# Shaping a minibinder against glycine cleavage system H protein

The surface that this minibinder covered on the bacterial glycine cleavage system H protein was a patch of β-strands bordered by loops and helices, with small hydrophobic side chains set among charged ones. The 90-residue binder laid its second strand along a target strand and brought its helices against the neighboring surface.

Target sequence: MKFSNTHEWVEDQNGTAIVGITNFGRMHLGDIINIKLPNKGTKVKANEEVAVIESNKAAVDAHSPISGDIIDVNEELNKNIDLINTSPEEKGWLFKVKMNNLEELNSLMSLEEYEKKVSK

Starting binder: SEFEDYLRIYIEEDEGHLQLYWDKRFPKKFNKDEKLRLYKLRLRALKKARDEYDDPKIRKFLQKRIKYYEEVIEELEEKLEEEEEEEEEQ

The two are predicted to dock like this:
């Protein structure tokens, strides 16, 4: 699992990146009440704003850490937004990207690097 | 401004990205009518804030959030209208 500076996690499954928000990022947003997910088929670049996350105290962007094509979105979040609040790093995933530049994974943080960044 | 206090916003920059916070927290759970009222309050606060900021980066960010709330308000109004039509048919 890899991590962005903007509190997204990335799991690579055979060239498909699964993207979500970290528990640290979720905690700082408060209780999430809505999300606007990207459309399937959208082409995205690394660090591009692709979704809006709305909470009881904030409205922020989620970014794609990876360039590629959006091939899937978590439709369960439209039915049960609490999956982000209770399982942000597993069941609360946001979208999947078919990566077109696998080298971008090398510029993302490891868990150890990310934990050092957020503990400061 | 108006006679009523409006929801205020705070904008902070973190890692080169603007983040928007509300000065009041809202309940996590509410029905569609309550959610619609919250979204309209947030939209009004955003439009007022846009008029108060001169920085083009901040104004563009606020306009993007205004568009988001206009879209979710429209979607929610459509769902509420559909529910009213179903109740009338029963």
């Amino acid at each position: 699992m890899k991590f962005s500076n903007t509190h997204e996690w990335v799991e690579d499954q055979n060239g498909t990146a699964i993207v979500g928000i970290t528990n640290f990022g979720r905690m700082h947003l408060g209780d999430i009440i809505n999300i606007k997910l990207p459309n399937k088929g959208t082409k995205v670049k690394a660090n591009e704003e692709v979704a809006v996350i709305e909470s009881n105290k904030a409205a922020v962007d989620a970014h794609s850490p990876i360039s590629g094509d959006i091939i899937d979105v978590n439709e369960e979040l439209n039915k049960n937004i609490d999956l982000i609040n209770t399982s942000p790093e597993e069941k609360g995933w946001l979208f999947k990207v078919k990566m077109n530049n696998l080298e971008e994974l090398n510029s993302l943080m490891s868990l150890e690097e990310y934990e050092k960044k957020v503990s400061k | 401004s108006e006679f009523e206090d409006y929801l205020r916003i705070y904008i902070e920059e973190d890692e080169g990205h603007l983040q928007l916070y509300w000065d009041k927290r809202f309940p996590k759970k509410f029905n569609k009518d309550e959610k619609l009222r919250l979204y309209k309050l947030r939209l009004r606060a955003l439009k007022k804030a846009r008029d108060e900021y001169d920085d083009p980066k901040i104004r563009k960010f606020l306009q993007k959030r205004i568009k988001y709330y206009e879209e979710v308000i429209e979607e929610l109004e459509e769902k509420l209208e559909e529910e009213e039509e179903e109740e009338e048919e029963q």

All structures and binding effects here came from computation, not experiment. Each design was built on and compared with the parent, the best sequence up to that point.

## Design 1: positions 20 and 28

The edits were L to F at position 20 and K to L at position 28. On the binder's second strand, L20 had shared a backbone hydrogen bond with target A59, while loop residue K28 lay against target D31.

The modelled interface was essentially unchanged, and the parent stayed. F20 packed on A59 without that bond, and L28 only grazed the target. The new packing may have offset the losses.

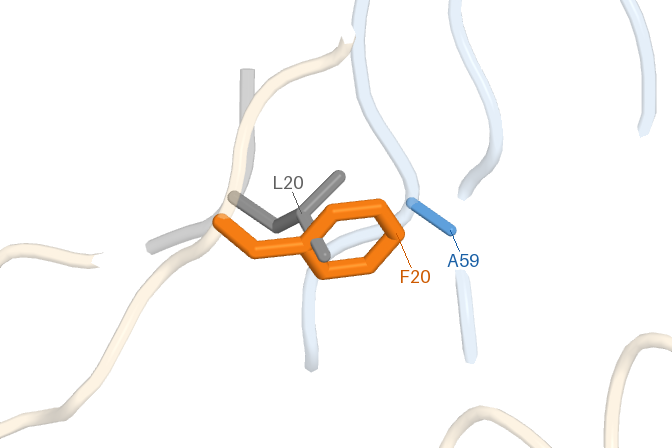
Binder edit L to F at position 20 beside target A59, with the old side chain gray, the new one orange and target residues blue. Dashes in these pictures mark polar contacts in a single prediction; the text counts only contacts that most of the models share.

## Design 2: positions 20 and 28

The same residues, next to target A59 and D31, were edited differently: L to A at position 20 and K to R at position 28.

The modelled interface deteriorated sharply. No reliable binding arrangement emerged, so there were no contacts to interpret. Alanine may have removed bulk that supported the strand, but the arginine's part could not be separated out.

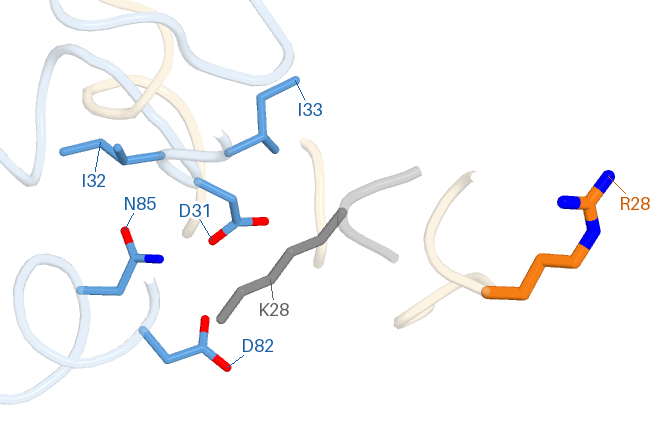
K to R at position 28, overlaid on the parent's pose, near target D31, I32 and I33.

## Design 3: positions 15 and 64

Next came E to R at position 15, in a loop, and K to I at position 64, in the second helix. E15 had formed a salt bridge with target K117, and K64 with target E49 and D61.

The modelled interface held level, leaving the parent in place. R15 hydrogen-bonded to target H7 and the backbone of N5 but sat near the like-charged K117, and I64 made little contact. Either the old bridges were dispensable or the new bonds compensated.

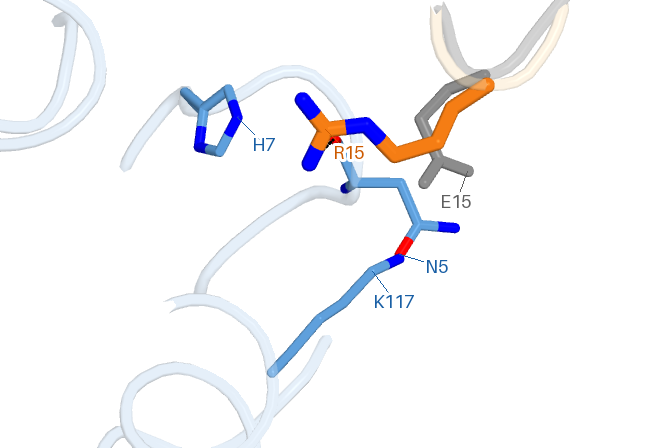
E to R at position 15, with target N5, H7 and K117.

## Design 4: positions 65 and 68

The second helix received R to A at position 65 and Y to F at position 68. R65 had bridged to target D61, hydrogen-bonded to the A59 backbone and packed on A59 and V60. Y68 had hydrogen-bonded to target N34 and E54 while resting on K36, V52 and E54.

The modelled interface deteriorated. A65 had no lasting contact, and F68 kept the packing but lacked the hydroxyl for hydrogen bonding. Either loss could have mattered.

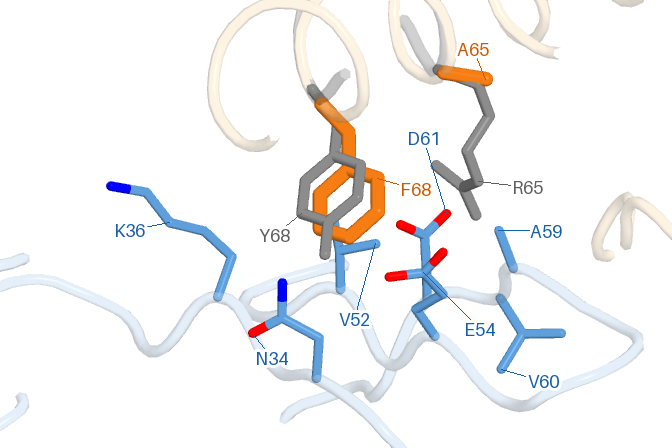
R to A at position 65 and Y to F at position 68, with target N34, E54, A59 and D61.

## Design 5: positions 20 and 21

This design paired L to I at position 20 with Y to W at position 21. L20 had bonded to the target's A59 backbone, and Y21 had rested on target K57 and A58.

There was no real change in the modelled interface, so the parent was retained. I20 preserved the backbone bond, and W21 reached further, to target H28 and L29. The site apparently had room for a larger ring, though the pair brought no net gain.

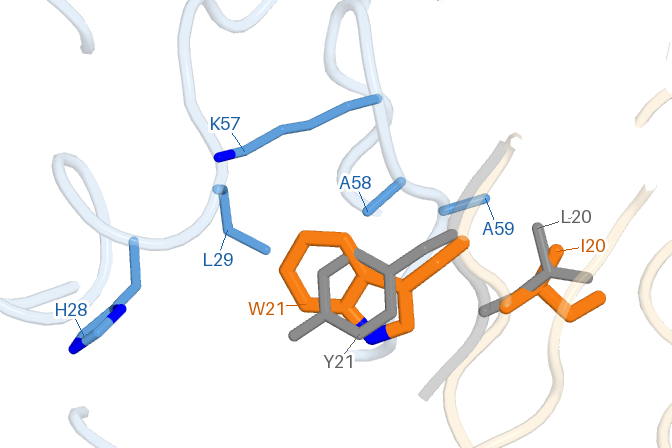
L to I at position 20 and Y to W at position 21, with target H28, L29 and K57 to A59.

## Design 6: positions 20 and 65

Here L to I at position 20, beside target A59, joined R to A at position 65, where arginine had held target A59, V60 and D61.

The result was a deterioration of the modelled interface. I20 kept its backbone bond, while A65 again fell short of the target. Since isoleucine had been tolerated in design 5, losing the arginine was the likelier cause.

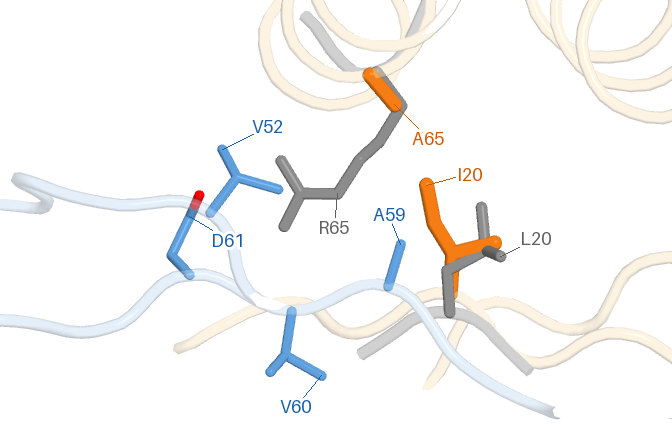
L to I at position 20 and R to A at position 65, with target V52, A59, V60 and D61.

## Design 7: positions 24, 64 and 75

The edits were K to R at position 24, K to A at position 64 and E to Y at position 75. Loop residue K24 had brushed target N56. In the second helix, K64 had bridged to target E49 and D61, and E75 to target K36.

Together they made the modelled interface deteriorate. R24 remained peripheral, and neither A64 nor Y75 held a contact. Lost charge pairing was a plausible cause, although design 3 had tolerated an uncharged residue at 64.

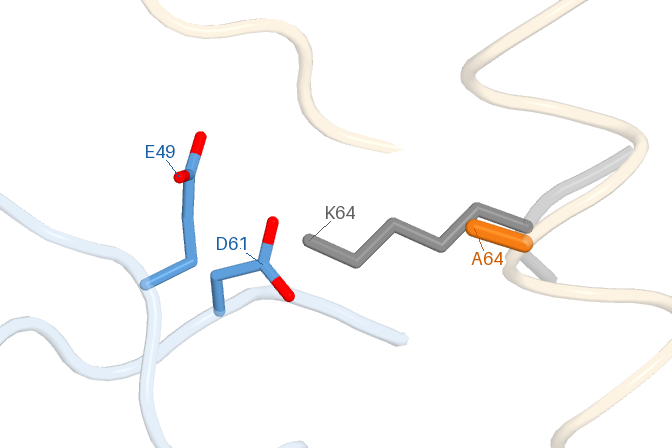
K to A at position 64, with target E49 and D61.

## Design 8: positions 61 and 65

Glutamine entered the second helix through F to Q at position 61 and R to Q at position 65. Binder F61 had only skimmed target A59 and D61, whereas R65 had engaged both closely.

The modelled interface deteriorated. Q61 made no stable contact. Q65 kept the hydrogen bond to the A59 backbone but could not form the salt bridge, and binder H17 and L20 lost their bonds to target H63 and A59. This suggested that a neutral hydrogen-bond donor could not replace the arginine, though Q61 may have contributed.

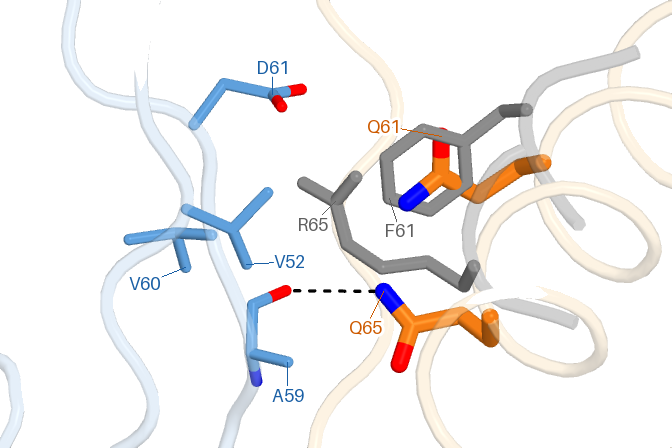
F to Q at position 61 and R to Q at position 65, with target V52, A59, V60 and D61.

## Design 9: positions 17 and 26

This design combined H to R at position 17 with F to I at position 26. Strand residue H17 had packed on target T6 and H63 and hydrogen-bonded to H63. Loop residue F26 had shared a backbone bond with target N56.

The modelled interface improved, and this became the parent. R17 still held H63 and I26 kept the backbone bond, while binder Y69 lost its hold on target E54. These contacts did not explain the gain.

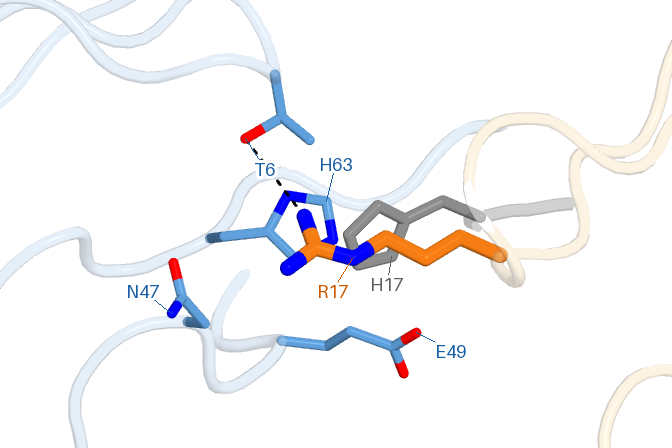
H to R at position 17, with target T6, N47, E49 and H63.

## Design 10: positions 21 and 39

The edits were Y to F at position 21 and Y to A at position 39. Y21 had packed on target A58, and Y39, in the first helix, had both packed on and hydrogen-bonded to target E54.

Relative to the parent, the modelled interface deteriorated. F21 added contact with target H28, but A39 no longer reached E54. Leaving that carboxylate without its tyrosine partner probably cost something.

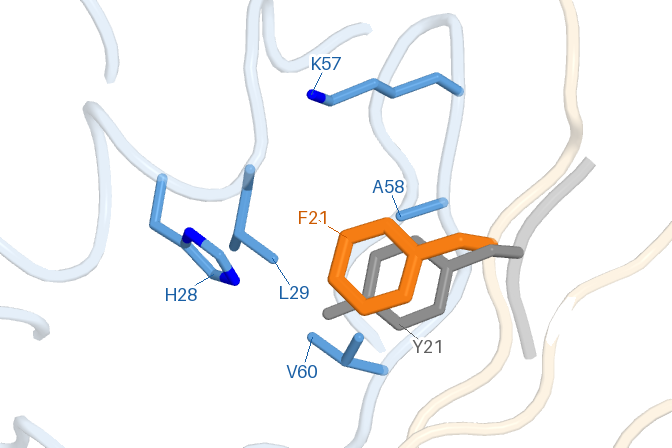
Y to F at position 21, with target H28, L29, K57, A58 and V60.

## Design 11: positions 28 and 69

K to Q at position 28 came with Y to N at position 69. In this parent, K28 had bridged to target D31, while Y69, in the second helix, had only brushed target E54 and A59.

A large deterioration of the modelled interface followed. Q28 hardly met D31, N69 held no contact, and binder W22 stopped packing on target K57. Design 1 had tolerated losing the charge at 28, so suspicion fell on the loss of Y69, whose ring may have supported the binder's own structure.

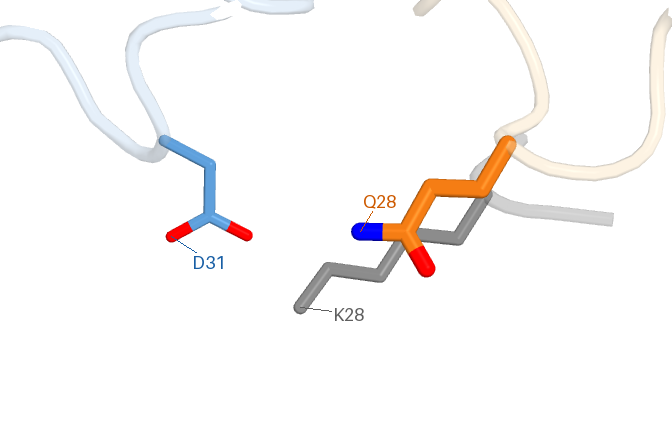
K to Q at position 28, with target D31.

## Design 12: positions 18 and 69

The edits were L to Q at position 18, on the second strand, and Y to E at position 69. L18 had grazed target D61, and Y69 had grazed target E54 and A59.

The modelled interface deteriorated severely. Q18 merely brushed target E49, and E69 made no lasting contact. Binder R17 and R65 lost their hydrogen bonds to target H63 and A59. Both edits replaced bulky, largely nonpolar side chains with more polar ones, which may have loosened the packing behind the interface.

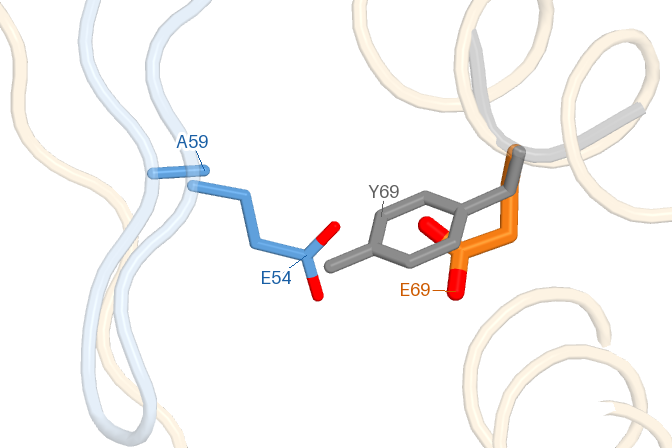
Y to E at position 69, with target E54 and A59.

## Design 13: positions 18 and 25

This design made L to A at position 18 and R to Q at position 25. L18 had sat lightly against target D61. Loop residue R25 had hydrogen-bonded to target N56 and packed on N56 and the like-charged K57.

The modelled interface deteriorated drastically, with no dependable pose to inspect. Both replacements of L18 had now accompanied large losses, hinting at a structural role, though neither was tested alone.

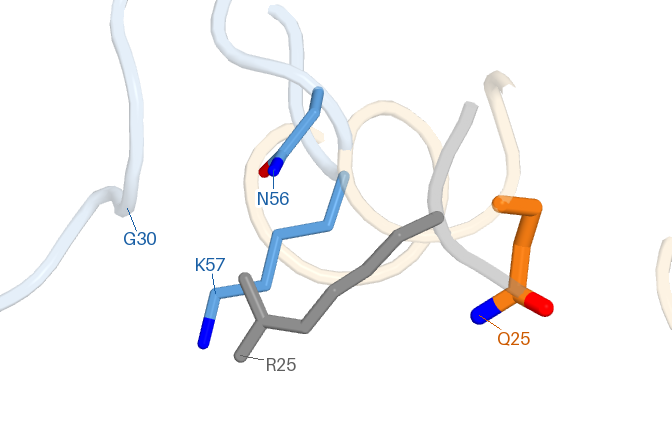
R to Q at position 25, overlaid on the parent's pose, with target G30, N56 and K57.

## Design 14: positions 24 and 72

Next were K to T at position 24 and V to Q at position 72, the latter in the second helix. K24 had lightly touched target N56, and V72 target N34.

The modelled interface deteriorated. T24 stayed marginal and Q72 gained a hydrogen bond to N34, but binder E75 lost its bridge to target K36. With other contacts gained as well, the cause was unclear.

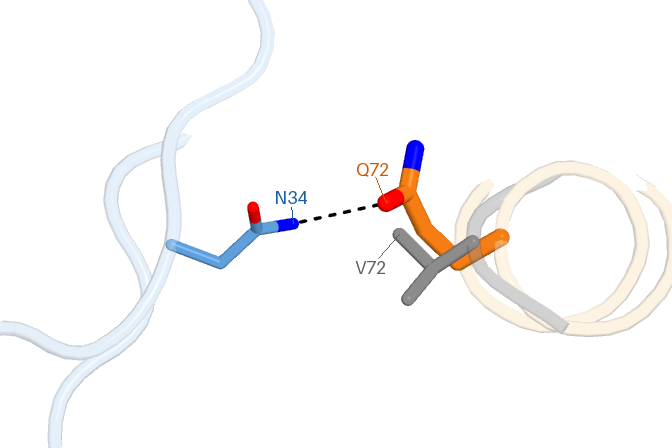
V to Q at position 72, with target N34.

## Design 15: positions 20, 30 and 65

The edits were L to I at position 20, F to A at position 30 and R to A at position 65. L20 had bonded to target A59, and R65 had held target A59, V60 and D61. Loop residue F30 had no persistent target contact in this parent.

The modelled interface deteriorated greatly. I20 kept its bond, neither alanine engaged the target, and binder K64 lost its bridge to target E49. The drop exceeded that of design 6, so F30 may have supported its loop, although the parents also differed.

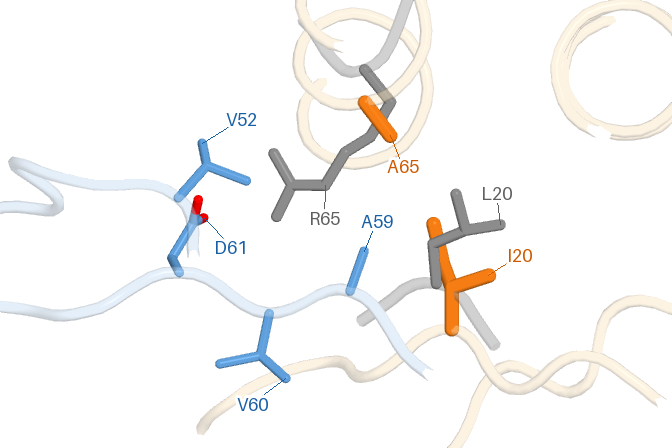
L to I at position 20 and R to A at position 65, with target V52, A59, V60 and D61.

## Design 16: positions 20 and 21

L to I at position 20 was paired with Y to F at position 21. L20 had bonded to the target's A59 backbone, and Y21 had packed on target A58.

This pairing made the modelled interface deteriorate. F21 packed on target K57 and A58, but I20 lost the backbone bond. Isoleucine had kept it in other designs, so this particular combination may have disturbed the strand pairing.

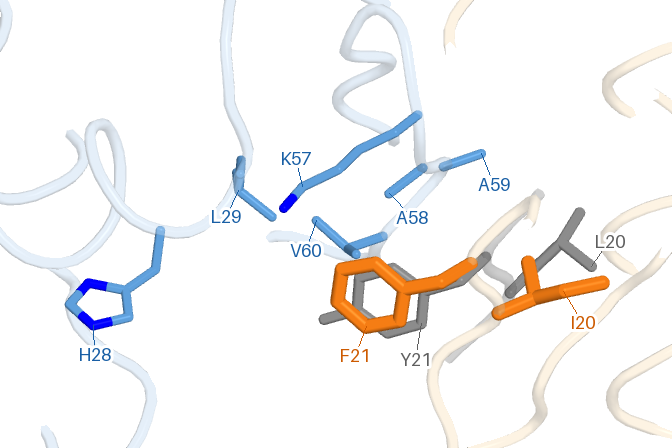
L to I at position 20 and Y to F at position 21, with target H28, L29 and K57 to V60.

## Design 17: positions 15, 25 and 64

The edits were E to G at position 15, R to E at position 25 and K to R at position 64. E15 had bridged to target K117, R25 had lain against target N56 and K57, and K64 had bridged to target E49 and D61.

The modelled interface improved, and all three edits were carried forward. G15 gave up its bridge. E25 kept the N56 hydrogen bond and the packing without placing a positive charge beside K57, and R64 kept the bridges while adding packing on E49. Relieved repulsion and closer packing were both plausible reasons.

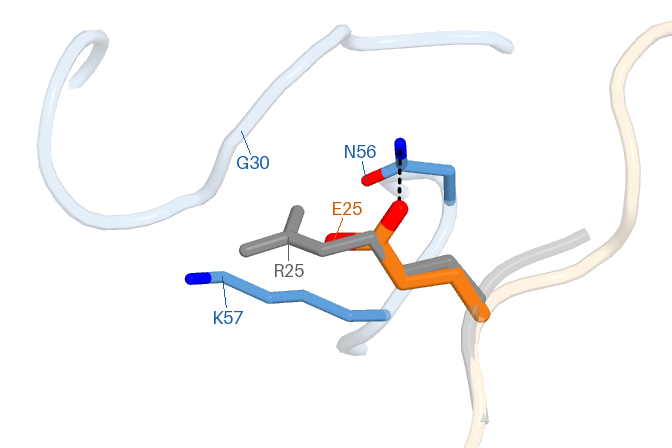
R to E at position 25, with target G30, N56 and K57.

## Design 18: positions 19 and 21

The second strand received Q to T at position 19 and Y to F at position 21. Q19 had packed on target V60, and Y21 on target A58.

The modelled interface improved greatly, making this the parent. T19 stayed on V60, and F21 packed on target H28, K57 and A58. Binder R17 shifted from target H63 toward H7 and G25, and binder D14 packed on H7. Threonine favors strands and may have helped seat this one. F21 had also appeared in designs that lost ground, so any benefit from it probably depended on the accompanying edits.

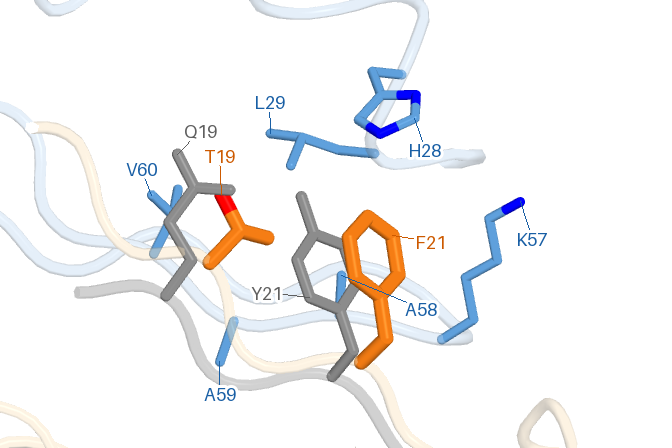
Q to T at position 19 and Y to F at position 21, with target H28, L29 and K57 to V60.

## The resulting binder

Design 18 was the best overall, with a confidently modelled interface greatly improved over the start. It carried G15, R17, T19, F21, E25, I26 and R64.

Final binder: SEFEDYLRIYIEEDGGRLTLFWDKEIPKKFNKDEKLRLYKLRLRALKKARDEYDDPKIRKFLQRRIKYYEEVIEELEEKLEEEEEEEEEQ

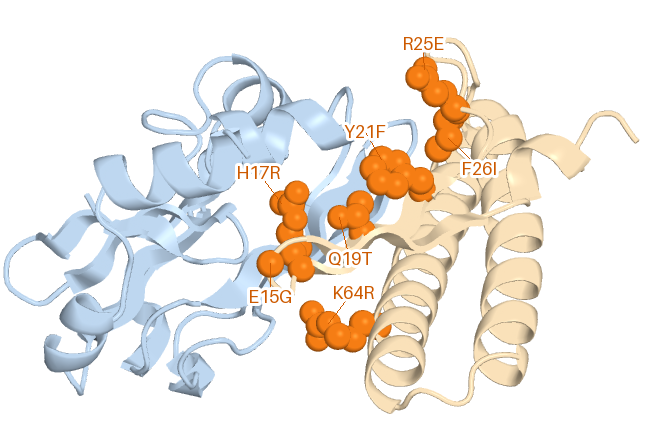
The whole final complex, with the target pale blue, the binder pale orange and side chains that differ from the start as orange spheres.

## What this target wants

The predictions favored a binder whose backbone at positions 20, 22 and 26 paired with target A59, K57 and N56. Along that strand, they favored arginine at 17 near target H7 and G25, and threonine at 19 on target V60 together with phenylalanine at 21 against target H28, K57 and A58. Position 20 was best left large and hydrophobic.

The favored charges complemented the target: arginines at binder positions 64 and 65 by target E49 and D61, and glutamates at 25 and 75 by target K57 and K36. Tyrosines at binder positions 39 and 68 supplied hydrogen bonds to target E54.

The clearest thing to avoid was replacing R65, since every design that did so weakened the predicted interface. The predictions also argued against small or polar replacements for binder L18 and Y69, and possibly F30. These residues made little direct contact, and although none was edited alone, their loss accompanied some of the largest computed setbacks.